Student: The target is a DUF7709 domain-containing protein: MTVITGSTELSEINQKVVQDGEILPQVKLKDGSRVQTGTVATMLHNINLYNTGVRGEVEDELILAIPTLFKVGMFELFSVDEWIQGDNLGRRFVGEKAKAFLESQA

The starting nanobody is: DVQLVESGGGLVQAGGSLRLSCAASGFPVALYDMYWGRQAPGKGREWVSDISWVGNETYYASSVKGRFTISRDNAKNTLYLQMNNLKPEDTALYYCVKGSPSGNPEYYVWGQGTQVTVSS

Computed backbone of the complex, before any changes:
Amino acid sequence: MTVITGSTELSEINQKVVQDGEILPQVKLKDGSRVQTGTVATMLHNINLYNTGVRGEVEDELILAIPTLFKVGMFELFSVDEWIQGDNLGRRFVGEKAKAFLESQA
Amino acid sequence: DVQLVESGGGLVQAGGSLRLSCAASGFPVALYDMYWGRQAPGKGREWVSDISWVGNETYYASSVKGRFTISRDNAKNTLYLQMNNLKPEDTALYYCVKGSPSGNPEYYVWGQGTQVTVSS
Repeated sequence: MTVITGSTELSEINQKVVQDGEILPQVKLKDGSRVQTGTVATMLHNINLYNTGVRGEVEDELILAIPTLFKVGMFELFSVDEWIQGDNLGRRFVGEKAKAFLESQA
Repeated sequence: DVQLVESGGGLVQAGGSLRLSCAASGFPVALYDMYWGRQAPGKGREWVSDISWVGNETYYASSVKGRFTISRDNAKNTLYLQMNNLKPEDTALYYCVKGSPSGNPEYYVWGQGTQVTVSS
């Protein structure tokens, strides 16, 4: 599957967690793939917004981060099923979409 | 950002078939409810079909059920509408639509559409 890393989209989205004028570079991992820096911090910010009831762009931004979260090992640390458990709505949203992402790769 | 580019429309005789494609960018189609809508000349927009991100469940308007098939190809990030046994009343501009996880139509994104014309 062509993974949508969305480097331009993620770069724009991730600006919400840095000061104006900061440049968030992409980095190459040892396997040659590219990841957008700031993505984990932005996801945590958006989960907090989601938990206050914010919807719309926040949902799209969380979904766009998911391929990068897999590449950096986030779901190896905590499985997608672990993310779905409990009563944190934003974490559950990410977990459910991450599970669907895995199934779309099959 | 989000882009939806429909293709595959054209002129076809009644009883014929067409396959519409919607190339999506800026989001993964697999993770969203996706829709096909259409607008016939002089009429309002009409829901045609949708495909759920959960379980790939599909739904159809009664006027097209049994004739149209919605599908998606996650590897190509593309939505399809296979239209068989076309009728003149299927003539319309067909739109690909990205849904919203909240279900709020305010957040739906519509493509520019592809014209389908069915002649007698």

Tutor: Every structure and outcome here is a computed prediction, not a measurement.

Student: Numbering each chain sequentially, what happens to binding when the binder carries P101V and Y107F in CDR3?

Tutor: The starting design, our reference, has no reliable placement on the target, so Pro101 and Tyr107 have no known partners. Predicted binding deteriorates, and the placement stays uncertain.

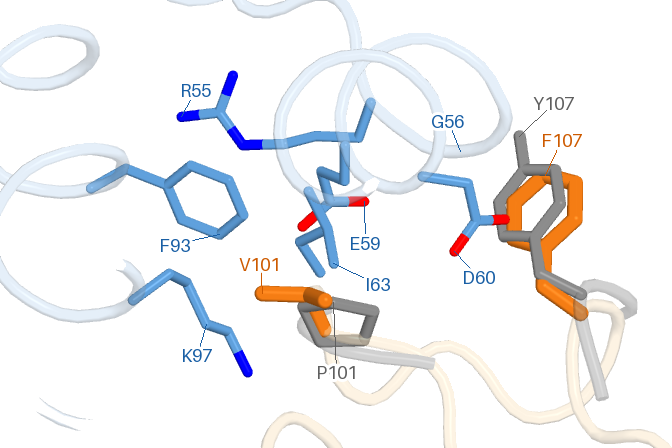
P101V and Y107F, old side chains gray and new ones orange, with target residues including Arg55, Glu59 and Phe93 in blue. In every panel, a dashed line is a polar contact in that particular model; the description keeps to bonds found in a majority of the models.

Student: I only have budget for improvements. Does P101A with S102R, in the same unplaced loop, qualify?

Tutor: It doesn't; predicted binding goes down. No trustworthy contacts emerge to explain why.

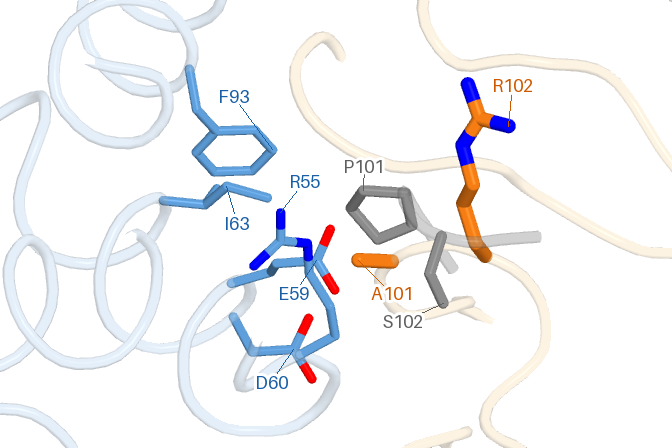
P101A and S102R with target Arg55, Glu59 and Phe93.

Student: True or false: Y32H, at a CDR1 tyrosine with no assigned partner, changes binding very little.

Tutor: False; modelled binding deteriorates. The larger ring may be useful, but this candidate offers no dependable geometry to check that.

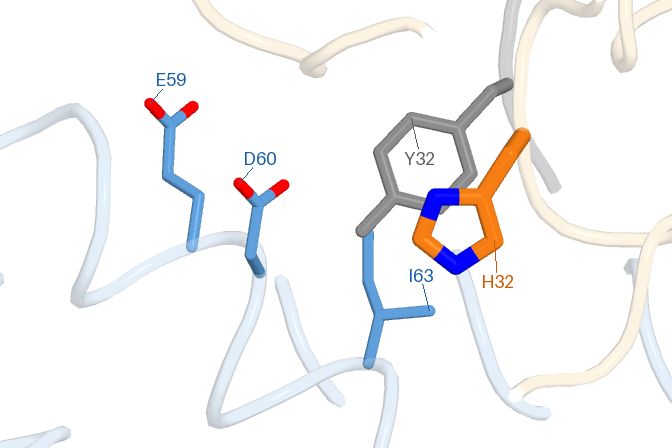
Y32H with target Glu59, Asp60 and Ile63.

Student: Would P28G in CDR1 with Y107F help or hurt? Neither original residue has established contacts.

Tutor: Hurt, by prediction, and the binder remains unplaced. Glycine may loosen the loop, though neither mutation is isolated.

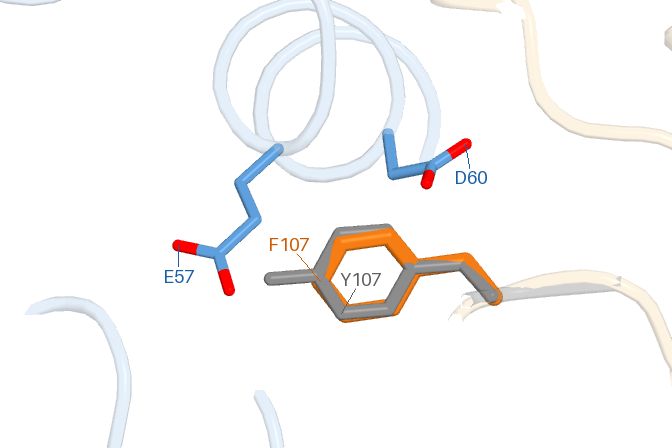
Y107F with target Glu57 and Asp60, the old binder laid onto the new pose.

Student: Verdict on L31F in CDR1, where the leucine's partners are unresolved?

Tutor: Detrimental to predicted binding. Where the bulkier ring would sit is just as unclear.

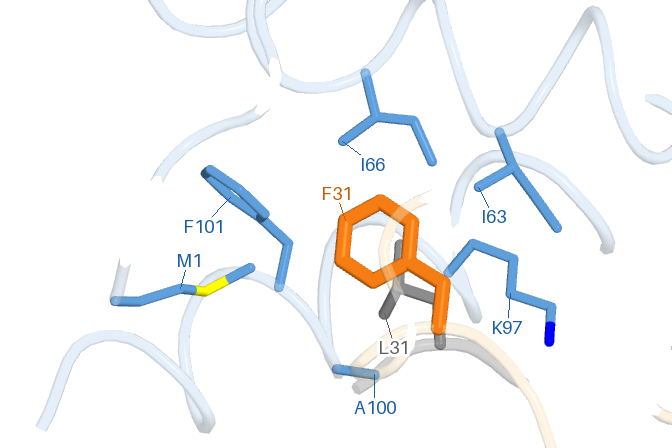
L31F with target Ile63, Lys97, Ala100 and Phe101.

Student: Is binding preserved, improved or reduced following L31I and P101Y, again without known contacts?

Tutor: Reduced, the prediction says. No convincing arrangement appears, so I can't blame either mutation.

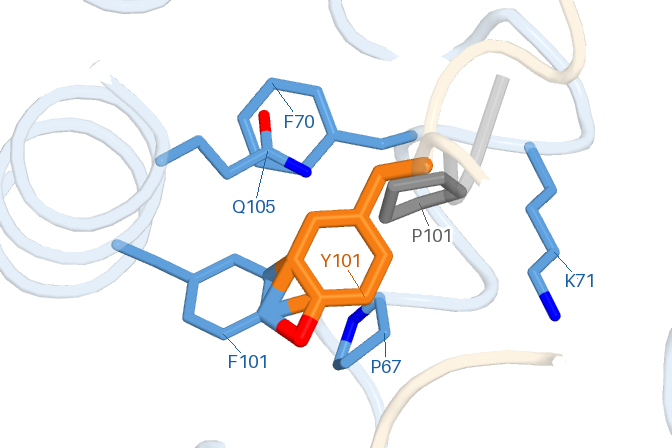
P101Y with target Pro67, Phe70 and Phe101, the old binder laid onto the new pose.

Student: What happens with P101V and E106Q in the unplaced CDR3?

Tutor: Binding is expected to deteriorate. The loop loses a rigid proline and a negative charge, but no reliable contacts show which matters.

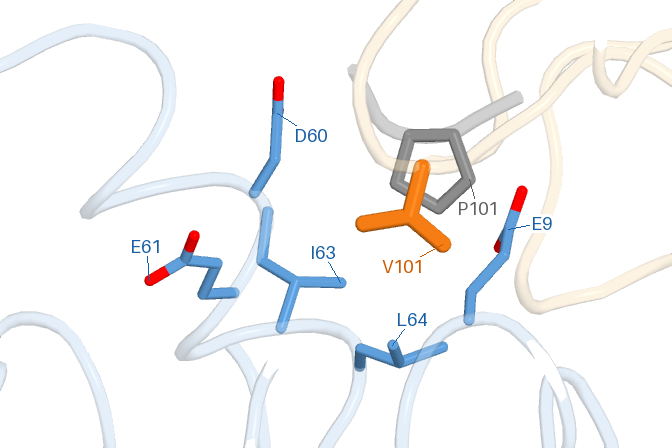
P101V with target Asp60, Ile63 and Leu64, the old binder laid onto the new pose.

Student: Does Y107E with Y108D, replacing CDR3 tyrosines with undetermined partners, earn a place in my budget?

Tutor: It doesn't; predicted binding is flat. With neither design convincingly docked, that says little about tolerance for acids. The starting design remains the reference.

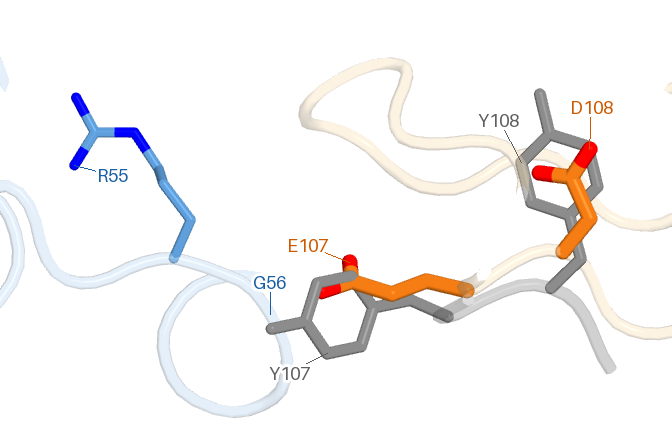
Y107E and Y108D with target Arg55 and Gly56.

Student: True or false: G26K, at a CDR1 glycine with no known partner, changes binding very little.

Tutor: False; predicted binding improves greatly. The binder now takes a credible position, with its Lys26 against target Glu9. A positive side chain plausibly suits that acidic neighbor, although no salt bridge is seen, and replacing glycine may also steady the loop. This becomes the reference.

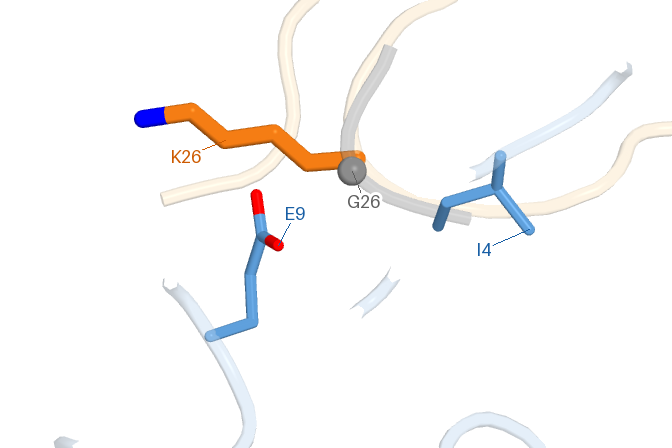
G26K with target Ile4 and Glu9.

Student: Would E57K in CDR2 with Y107E help or hurt?

Tutor: Binder Glu57 has no lasting contact, while Tyr107 rests against target Arg55 and Gly56. The pair is predicted to hurt. Lys57 finds no steady partner either, and Glu107 lies near target Glu59. The binder shifts, its Ser102 leaving target Arg55 as its Leu31 meets target Phe101. Repulsion between the acids is a plausible cause, but E57K could contribute.

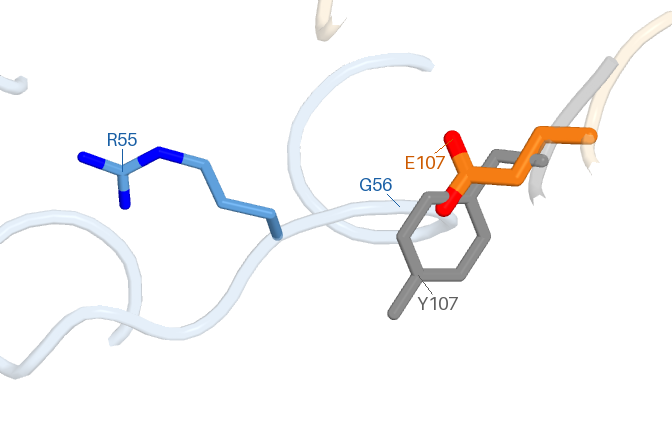
Y107E with target Arg55 and Gly56.

Student: Verdict on L31F, now that the reference carries Lys26?

Tutor: Leu31 nestles against target Ile63 and Ala100, with a backbone hydrogen bond to target Lys97. The mutation is strongly detrimental in the prediction, and the binder loses its reliable placement. I infer that the ring is too bulky for this spot between helices, consistent with its earlier setback. We keep leucine.

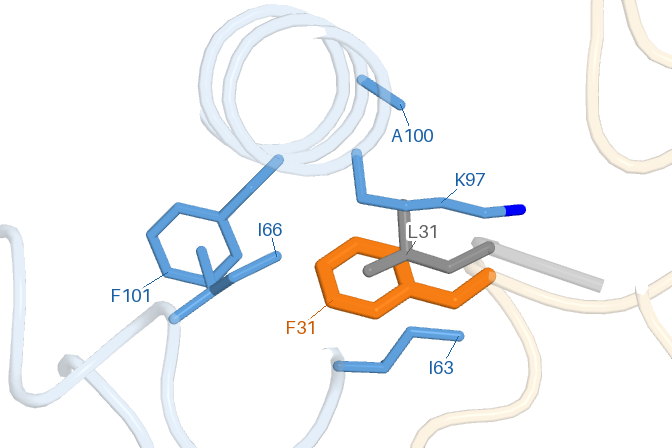
L31F with target Ile63, Ile66, Lys97, Ala100 and Phe101.

Student: Is binding preserved, improved or reduced following P28I and A30M in CDR1?

Tutor: Pro28 touches target Ile4 and Ile63, while Ala30 only grazes target Ser104. Modelled binding is improved. Ile28 lies against target Met1 and Pro67, Met30 reaches target Ala100 and Ser104, and binder Leu31 adds packing with target Lys97 and Phe101. Larger nonpolar side chains probably cover this largely hydrophobic surface better, though their shares can't be separated. Both enter the reference.

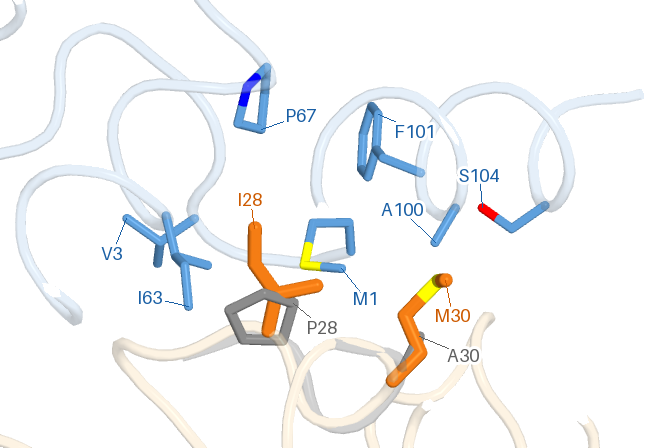
P28I and A30M with target Met1, Pro67, Ala100 and Ser104.

Student: What happens when the binder carries K26N and Y107F?

Tutor: Lys26 contacts target Glu9, and Tyr107 contacts target Arg55 and Gly56. Predicted binding stays about level. Both replacements keep those partners, while binder Asp1 gains a backbone hydrogen bond to target Glu9 but brings a like charge near it. Unless opposing effects cancel, neither the lysine's charge nor the tyrosine's hydroxyl seems essential here. The reference stands.

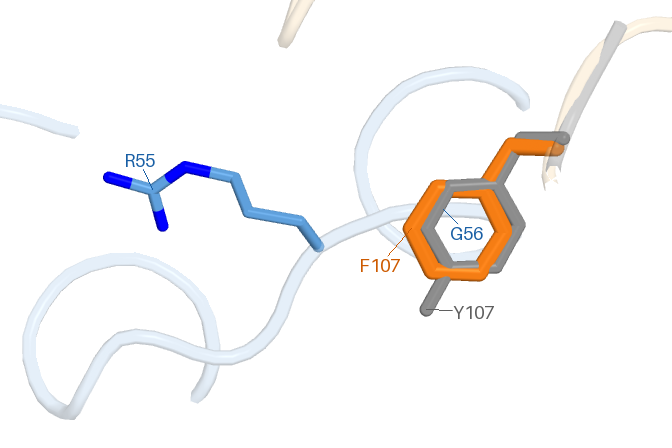
Y107F with target Arg55 and Gly56.

Student: Does K26G with I28P qualify for my improvements-only budget?

Tutor: These restore the starting residues where Lys26 meets target Glu9 and Ile28 meets target Met1 and Pro67. It doesn't qualify; computed binding falls sharply. Gly26 merely brushes target Leu64, Pro28 sits against target Ile63, and binder Leu31 loses target Phe101. Given the large effect of G26K alone, losing that side chain probably matters, though proline may add to the damage. Lys26 and Ile28 stay.

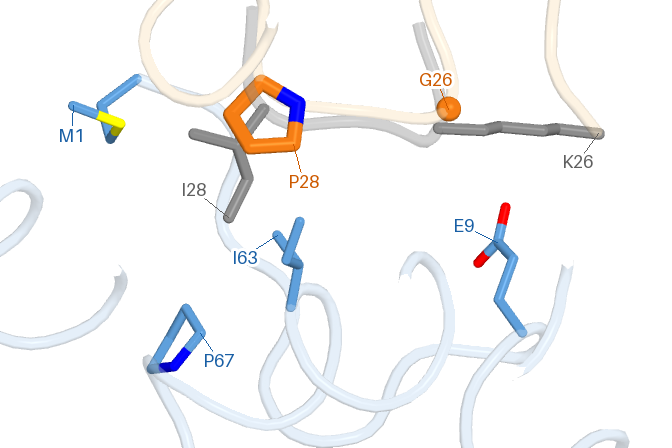
K26G and I28P with target Met1, Glu9, Ile63 and Pro67.

Student: True or false: N56G in CDR2 with G99L in CDR3 changes binding very little.

Tutor: Neither Asn56 nor Gly99 consistently touches the target. The statement is false; predicted binding improves. Their replacements make no stable contact either, so the interface doesn't explain the gain. An effect on loop shape is only a guess. Both mutations join the reference.

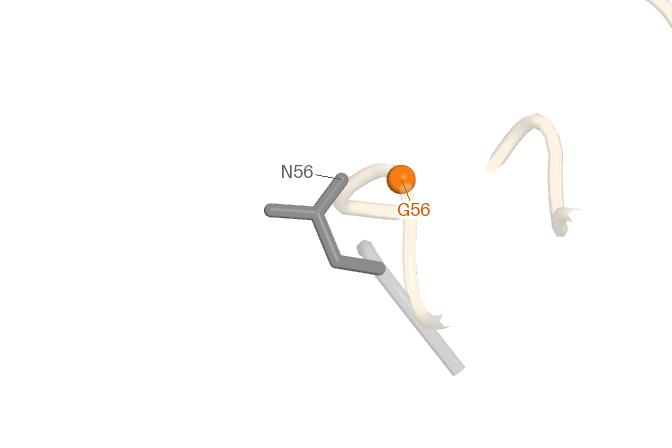
N56G, with no target residue close enough to draw.

Student: Would N104D in CDR3 help or hurt?

Tutor: Binder Asn104 has no regular partner on the target. Neither, really: expected binding is about the same. The aspartate also stays out of contact, which may be why its charge matters little. The reference is unchanged.

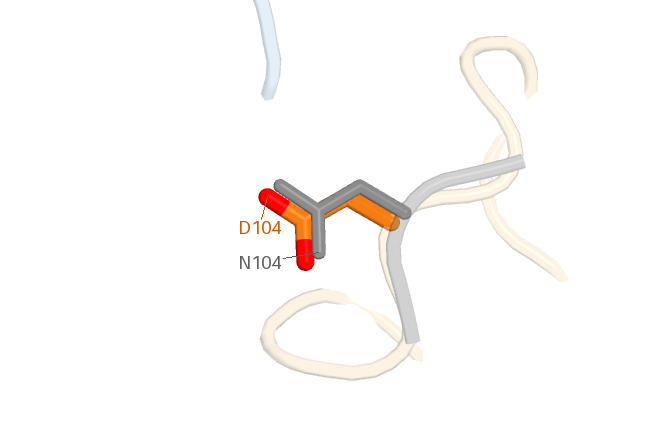
N104D, with no target residue near enough to show.

Student: Which design comes out best overall?

Tutor: The one carrying G26K, P28I, A30M, N56G and G99L. It is predicted to bind far better than the start, with moderate confidence in its interface: DVQLVESGGGLVQAGGSLRLSCAASKFIVMLYDMYWGRQAPGKGREWVSDISWVGGETYYASSVKGRFTISRDNAKNTLYLQMNNLKPEDTALYYCVKLSPSGNPEYYVWGQGTQVTVSS

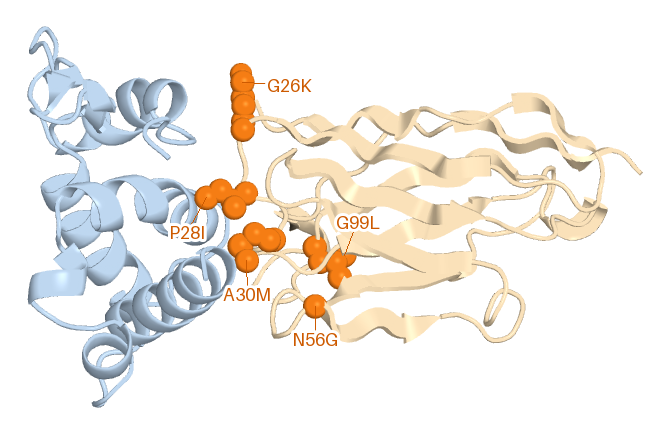
The final complex, target pale blue and binder pale orange, with side chains that differ from the start as orange spheres.

Student: So what does this target want from a binder?

Tutor: The predictions favor a CDR1 that lays nonpolar side chains along the target's helices: Ile28 against Pro67, Met30 against Ala100, Phe101 and Ser104, and Leu31 among Ile63, Lys97, Ala100 and Phe101. Position 26 does well with a side chain that reaches target Glu9, whether lysine or, apparently, asparagine.

Around that patch, target Asp60 takes a hydrogen bond from binder Tyr32 and a salt bridge from binder Lys98, while binder Trp53 covers target Glu96, Lys97 and Ala100. In CDR3, Pro101 meets target Glu59 and Phe93, Ser102 touches target Arg55 and has a backbone hydrogen bond to Glu59, and aromatic Tyr107 rests on target Gly56. Trp53 and Lys98 are never varied, so their value is inferred from contacts alone.

The predictions argue against glycine at binder position 26, phenylalanine at 31 and, less certainly, an acid at 107 near target Glu59. They also favor keeping Tyr32 and Pro101, although that evidence comes from candidates without a reliable placement, and Pro101 never changes alone.